# Side-chain swaps in a minibinder for a DUF2795 protein

The starting design is a 71-residue minibinder that lays two helices against a DUF2795 domain-containing protein from Euryarchaeota.

Target sequence: MTVSSMRGMKESATGGMSKVAGSLQELDPRIIEQITSKINFPASKDNLISQAKESGAPQGLLDTLNQFEDKQYNSQEDIKSEFQKVQQK

Starting design: SNPIELEAKRLRDDIILIKIYRQVLRWMQRKHVAASSSTLEKAMINAAFNRKIAKTNRRIRRAKRELAALQ

Co-folded model of the target and the binder:
């Protein structure tokens, strides 16, 4: 039971973090804006998800779209309103 | 439309987009933690994502303050 032993337990290993750094670099708020701006209306919930997937939406965005009500969306404002609704939870 | 209303709309749209980004970060955090086999590695992953989420939360607060100042 030594100071070296306790210090080893407190030290952070940097080797396991390279995958996380790569994943964080791939996300950019601009990608979300680009995807939502390309949607053709009118669109059902399933069609929104299909269009987002074709535009390269990350899975976290697709999972959020899956929480939308199953209804027809007629404009980007409808999408923004639905995002706000599901994010209040 | 007047410049104040345009700026307010821009700020509201920015807040929506930044919140979507935050939700994607939380999803990625959960996936990386679930893929880790080590308690220490899980803690390091959480620390990295929590730092990014904290920066994102500060951006949201700043945008909300700017929006309130226009109103």
């Amino acid at each position: 039971m030594t100071v070296s032993s306790m210090r080893g337990m407190k030290e952070s290993a940097t080797g396991g973090m390279s995958k996380v750094a790569g994943s964080l670099q791939e996300l950019d708020p601009r990608i979300i804006e680009q995807i939502t701006s390309k949607i053709n209306f009118p669109a059902s919930k399933d069609n929104l998800i299909s269009q987002a997937k074709e535009s390269g939406a990350p899975q976290g965005l697709l999972d959020t779209l899956n929480q939308f009500e199953d209804k027809q969306y007629n404009s980007q404002e409808d999408i923004k309103s639905e995002f706000q609704k599901v994010q209040q939870k | 439309s007047n410049p104040i209303e345009l700026e307010a709309k821009r700020l509201r749209d920015d807040i929506i987009l930044i919140k979507i980004y935050r939700q994607v970060l939380r999803w990625m955090q959960r996936k990386h933690v679930a893929a880790s086999s080590s308690t220490l590695e899980k803690a390091m992953i959480n620390a990295a994502f929590n730092r990014k989420i904290a920066k994102t939360n500060r951006r949201i607060r700043r945008a909300k303050r700017e929006l309130a100042a226009l109103q």

The binder's first helix supplies most of the interface. Its middle covers the target's nonpolar Leu27, Ile32, Leu61 and Phe83, while its early charged residues face the target's Glu77 and Lys80. The second helix rests on the target's Ala13, Met17, Val20 and Leu24.

All structures and outcomes here are computed predictions, not laboratory measurements. Each step swaps binder residues and is compared with the best design so far.

## Step 1: leucine 25 to phenylalanine

Problem: Leu25, in the binder's first helix, rests against target Leu27. How does an aromatic ring fare here?

Solution: The swap is predicted to impair binding and is dropped. The variant cannot be placed reliably on the target, so crowding by the larger ring is only a guess.

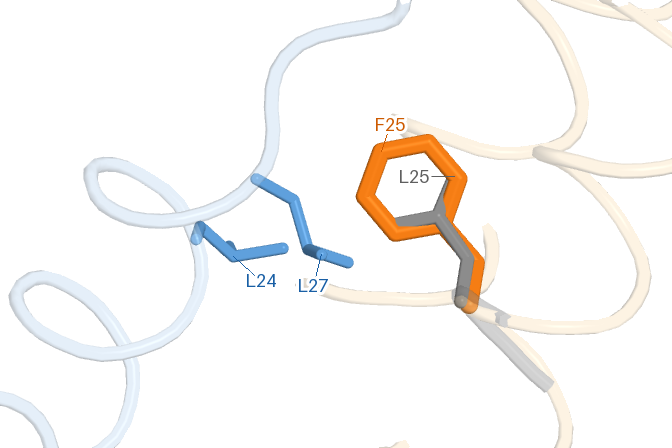
Leucine 25 to phenylalanine, overlaid on the earlier pose near target Leu24 and Leu27, with the old side chain gray, the new one orange and target residues blue. Dashes in these pictures mark polar contacts in a single prediction; the text goes by what most predictions agree on, which may be fewer bonds.

## Step 2: phenylalanine 49 to lysine

Problem: In the second helix, Phe49 covers target Val20 and Leu24. What does lysine do in its place?

Solution: It is predicted to be damaging, so Phe49 stays. No dependable pose emerges, but a charge plausibly suits this nonpolar patch poorly.

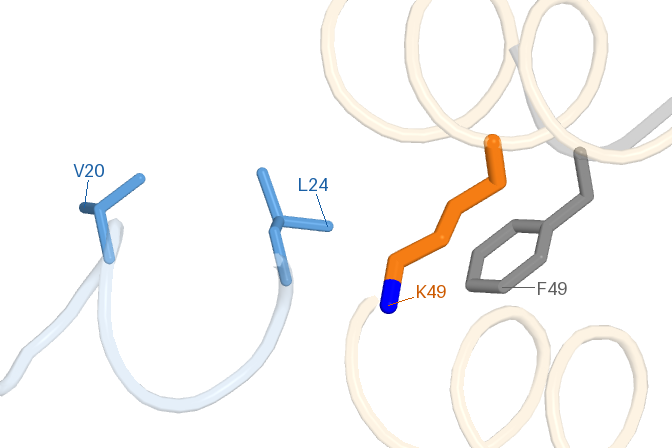
Phenylalanine 49 to lysine, beside target Val20 and Leu24.

## Step 3: aspartate 13 to alanine

Problem: Asp13, in the first helix, forms a salt bridge with target Lys80 but lies near the like-charged Glu77. What follows from removing its charge?

Solution: The swap is predicted to impair binding and is discarded. The resulting pose is uncertain, though losing the bridge may cost more than relieving the repulsion gains.

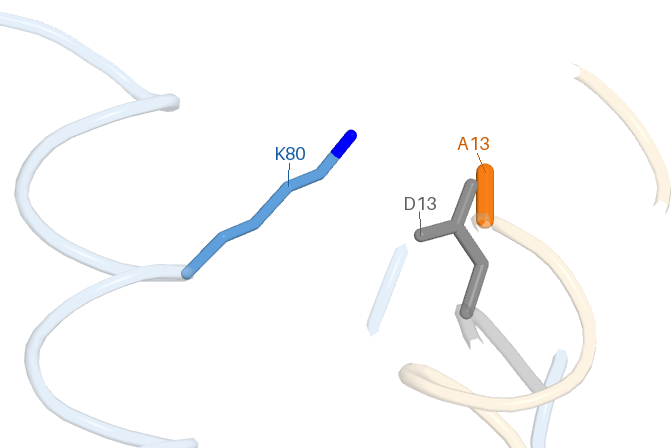
Aspartate 13 to alanine, beside target Lys80.

## Step 4: valine 24 to phenylalanine, methionine 28 to glutamine, histidine 32 to leucine

Problem: Along the first helix, Val24 sits among target Leu27, Pro58, Gly60 and Leu61, and Met28 meets target Ser23 and Leu27. His32 touches target Lys19 and Val20 and hydrogen-bonds to Ser23. How do the replacements fare?

Solution: Together they are predicted to be damaging, and none is kept. No trustworthy pose results. Crowding at position 24 or polarity at 28 could contribute, but neither is tested alone.

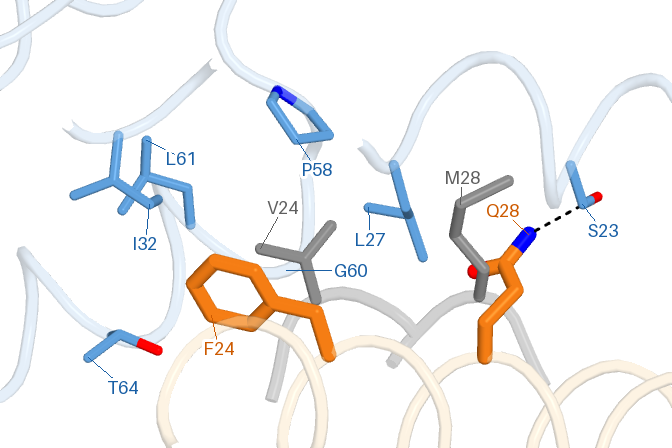
Valine 24 to phenylalanine and methionine 28 to glutamine, near target Ser23, Leu27, Gly60 and Leu61.

## Step 5: serine 36 to threonine

Problem: Ser36 lies in a binder loop without lasting target contact. Does an extra methyl group matter?

Solution: The swap is predicted to be tolerated, without gain, and is not kept. Thr36 also stays clear of the target, which probably explains the result.

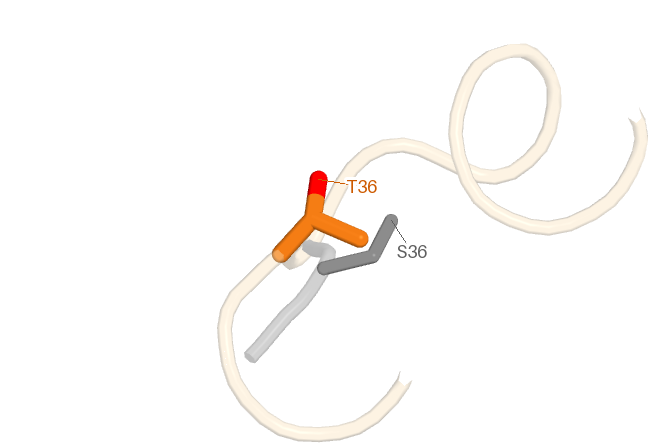
Serine 36 to threonine, with no target residue near enough to draw.

## Step 6: leucine 40 to phenylalanine, glutamate 41 to isoleucine

Problem: In the second helix, Leu40 has no consistent partner and Glu41 grazes target Gly16. What does more nonpolar surface do?

Solution: The pair is predicted to be neutral and is left behind. Phe40 reaches target Met9 and Ile41 meets target Ala13, but these peripheral contacts apparently add little.

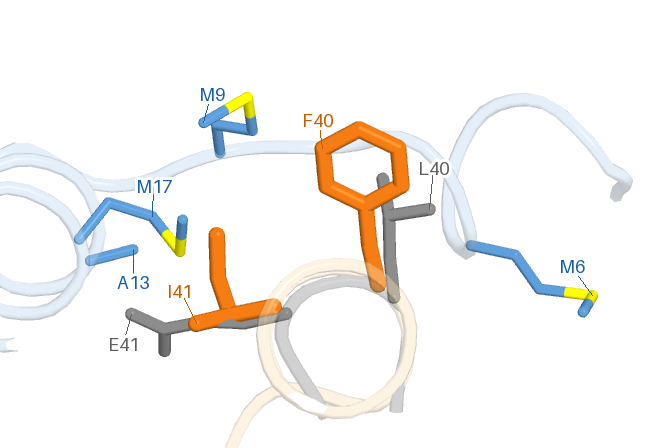
Leucine 40 to phenylalanine and glutamate 41 to isoleucine near target Met9 and Ala13, with the old binder overlaid on the new pose.

## Step 7: tyrosine 21 to methionine

Problem: Tyr21, in the first helix, lies across target Leu27, Asp28 and Pro29. How does a flexible chain compare?

Solution: Methionine is predicted to be tolerated, though Tyr21 stays. A few contacts lapse elsewhere, but Met21 touches the same residues, suggesting that the ring is dispensable.

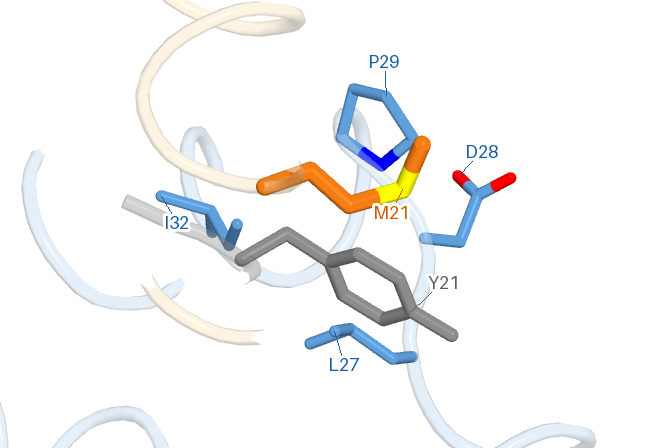
Tyrosine 21 to methionine, beside target Leu27, Asp28, Pro29 and Ile32.

## Step 8: phenylalanine 49 to valine

Problem: Phe49 spans target Val20 and Leu24. What happens with a smaller nonpolar residue?

Solution: Predicted binding is about unchanged, and Phe49 remains. Val49 still meets target Leu24. Given the lysine result, nonpolar character seems to matter more here than size.

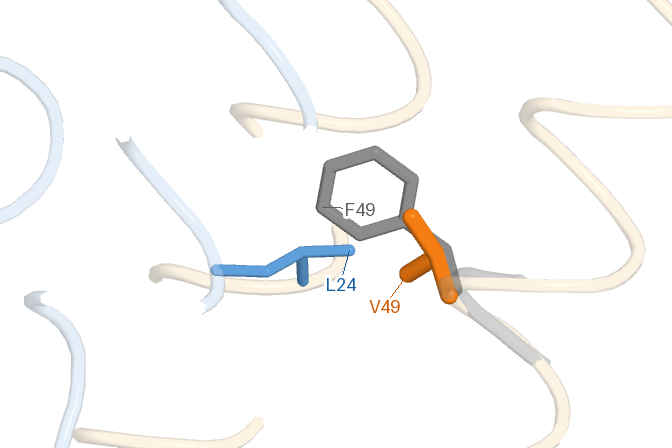
Phenylalanine 49 to valine near target Leu24, with the old binder overlaid on the new pose.

## Step 9: isoleucine 18 to leucine, glutamine 23 to threonine

Problem: In the first helix, Ile18 lacks a regular partner and Gln23 leans on target Thr64. What do these swaps do?

Solution: They are predicted to improve binding greatly, and both are carried forward. Leu18 only brushes target Pro29, while Thr23 nestles against target Val86 and Gln87, hydrogen-bonding to the latter. Binder Leu17, Val24 and Trp27 gain contacts with target Pro29, Thr64 and Gln67, respectively, and binder Lys9 loses its salt bridge to target Glu77. The helix may be settling into a better fit, though neither swap can be credited alone.

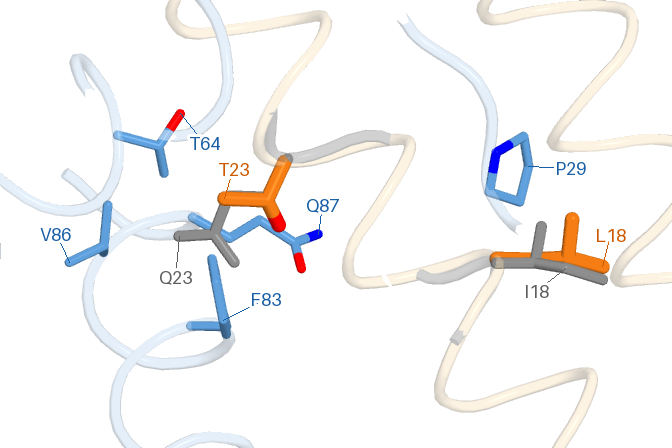
Isoleucine 18 to leucine and glutamine 23 to threonine near target Pro29, Thr64, Val86 and Gln87, with the old binder overlaid on the new pose.

## Step 10: leucine 18 to threonine, lysine 19 to leucine

Problem: Leu18 and Lys19 make only glancing contact with target Pro29 and Gln87, respectively. What does replacing them do?

Solution: The pair is predicted to be severely damaging and is dropped. Neither new residue holds a target contact. Binder Asp13 gains a salt bridge with target Lys80 but nears Glu77, while binder Trp27 and Arg30 lose target Lys89. The slight local contacts do not explain so large an effect.

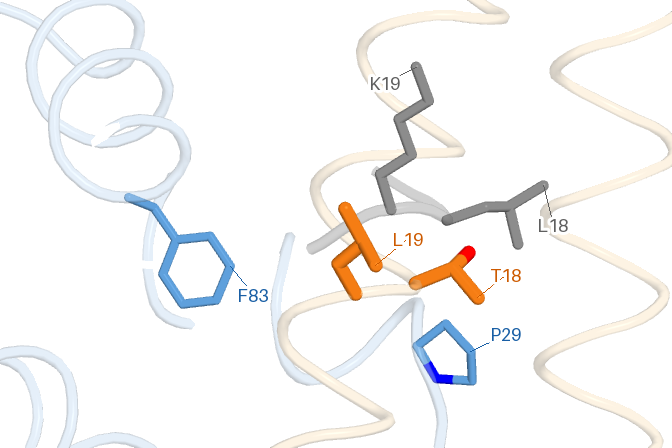
Leucine 18 to threonine and lysine 19 to leucine, near target Pro29 and Phe83.

## Step 11: tyrosine 21 to methionine, methionine 44 to isoleucine, alanine 48 to arginine

Problem: Tyr21 now covers target Leu27, Asp28, Pro29 and Ile32. In the second helix, Met44 meets target Ala13 and Met17, and Ala48 skims target Met17, Val20 and Leu24. How does this combination fare?

Solution: It is predicted to impair binding and is not kept. Met21 retains tyrosine's partners, Ile44 keeps only target Met17, and Arg48 grazes target Met17, Ala21 and Leu24. Methionine 21 was tolerated earlier, so suspicion falls on the other swaps, perhaps the bulky charge beside nonpolar residues.

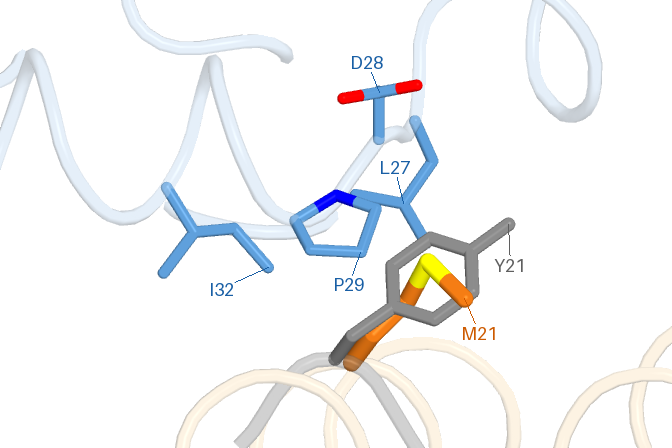
Tyrosine 21 to methionine, near target Leu27, Asp28, Pro29 and Ile32.

## Step 12: threonine 23 to valine, tryptophan 27 to lysine

Problem: Thr23 touches target Val86 and hydrogen-bonds to Gln87. One turn along, Trp27 lies against target Gln67, Val86 and Lys89. What happens when both change?

Solution: The swaps are predicted to impair binding sharply and are discarded. Val23 only skims target Thr64 and Gln87, and Lys27 moves to target Gly60 and Asp63. Losing threonine's hydrogen-bonding hydroxyl is a plausible cause, but is not isolated.

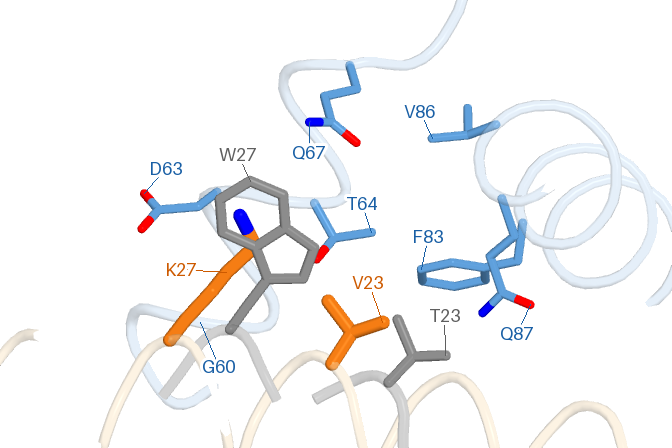
Threonine 23 to valine and tryptophan 27 to lysine, near target Asp63, Gln67, Val86 and Gln87.

## Step 13: isoleucine 16 to aspartate

Problem: Ile16, in the first helix, rests against target Lys80. How does an acidic residue compare?

Solution: Aspartate is predicted to be advantageous and joins the best design so far. Asp16 keeps the contact and adds a salt bridge to target Lys80, so charge pairing is the likely reason.

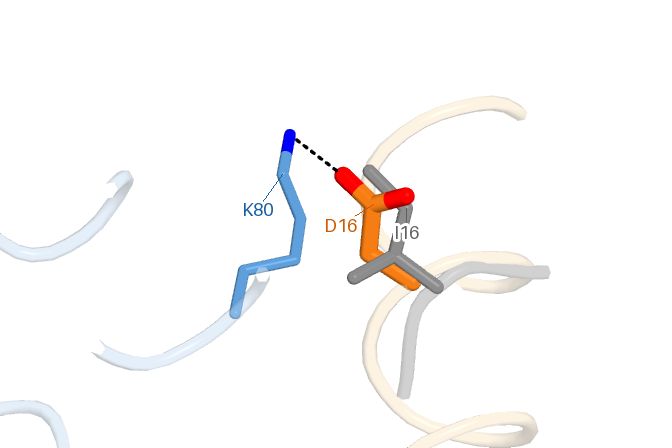
Isoleucine 16 to aspartate, beside target Lys80.

## Step 14: tryptophan 27 to valine, arginine 30 to lysine, histidine 32 to phenylalanine

Problem: Trp27 now touches target Thr64, Gln67 and Lys89 and hydrogen-bonds to the Val86 backbone. Arg30 bonds to the backbone of target Lys89, while His32 meets target Lys19 and Val20 and bonds to Ser23. What does reshaping this end of the first helix do?

Solution: The trio is predicted to improve binding and is carried forward. Val27 fits against target Asp63, Thr64 and Gln67, Lys30 preserves the backbone hydrogen bond, and Phe32 covers target Lys19, Val20 and Ser23. Better packing may outweigh the lost hydrogen bonds, though each swap's share is unknown.

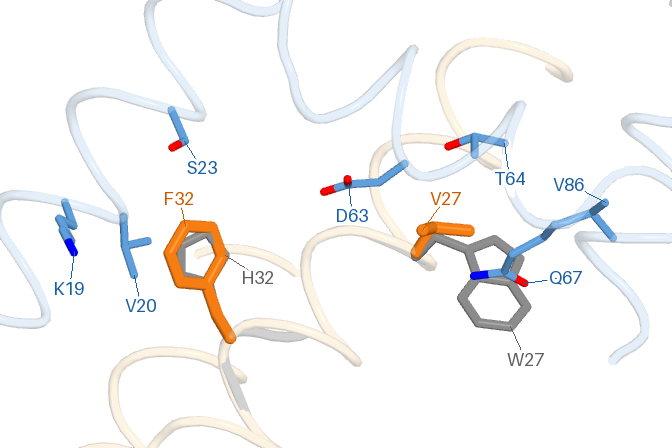
Tryptophan 27 to valine and histidine 32 to phenylalanine, near target Lys19, Val20, Ser23, Asp63, Thr64 and Gln67.

## Step 15: tyrosine 21 to glutamine, alanine 48 to threonine

Problem: Tyr21 still covers target Leu27, Asp28, Pro29 and Ile32, while Ala48 brushes target Met17 and Leu24. How do uncharged polar replacements fare?

Solution: They are predicted to be tolerated but are not adopted. Gln21 keeps all those partners except Asp28, and Thr48 makes only light contact, so enough packing apparently survives.

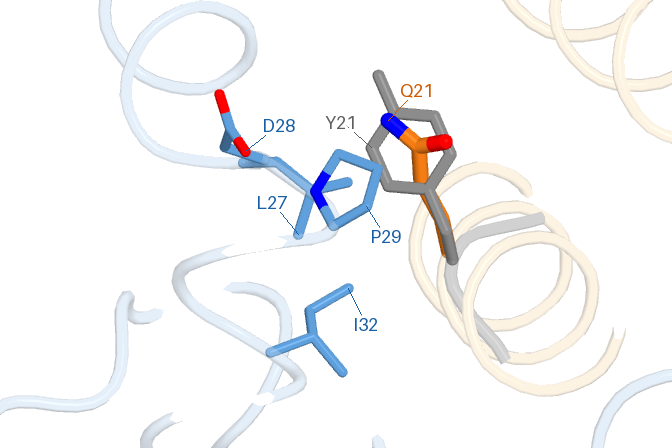
Tyrosine 21 to glutamine, beside target Leu27, Asp28, Pro29 and Ile32.

## Step 16: methionine 44 to lysine

Problem: Met44 leans on target Met17. What does a charge do here?

Solution: The swap is predicted to be neutral, and Met44 stays. Lys44 keeps the contact, probably through the nonpolar stretch of its side chain.

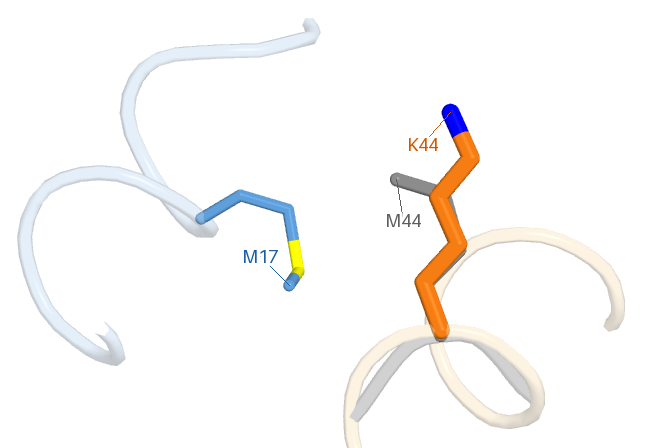
Methionine 44 to lysine, beside target Met17.

## The resulting design

The best design overall comes from step 14 and is predicted to bind far better than the start. It carries Asp16, Leu18, Thr23, Val27, Lys30 and Phe32.

Final sequence: SNPIELEAKRLRDDIDLLKIYRTVLRVMQKKFVAASSSTLEKAMINAAFNRKIAKTNRRIRRAKRELAALQ

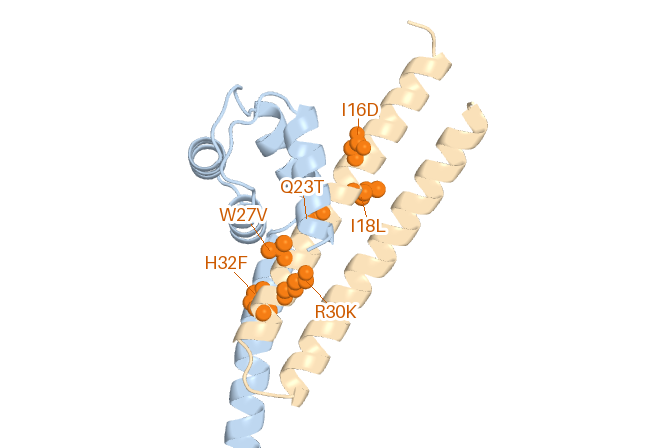
The final complex, with the target pale blue, the binder pale orange and side chains that differ from the start as orange spheres.

## What this target wants from a binder

The predictions favor a first helix with a largely nonpolar center, where binder Leu17, Ile20, Tyr21, Val24, Leu25 and Met28 cover the target surface around Leu27, Ile32 and Phe83. Around it, they favor aspartate at position 16 facing target Lys80, and threonine at 23 bonding to target Gln87, together with leucine at 18. Binder Val27, Lys30 and Phe32 are favored as a set. On the second helix, position 49 suits a nonpolar residue, large or small, against target Leu24. Binder positions 21, 36 and 44 appear more forgiving.

The predictions argue against phenylalanine at 25, lysine at 49 and alanine at 13. Less certainly, since these swaps came in groups, they discourage bulk at 24, arginine at 48, losing the hydroxyl at 23, and pairing threonine at 18 with leucine at 19.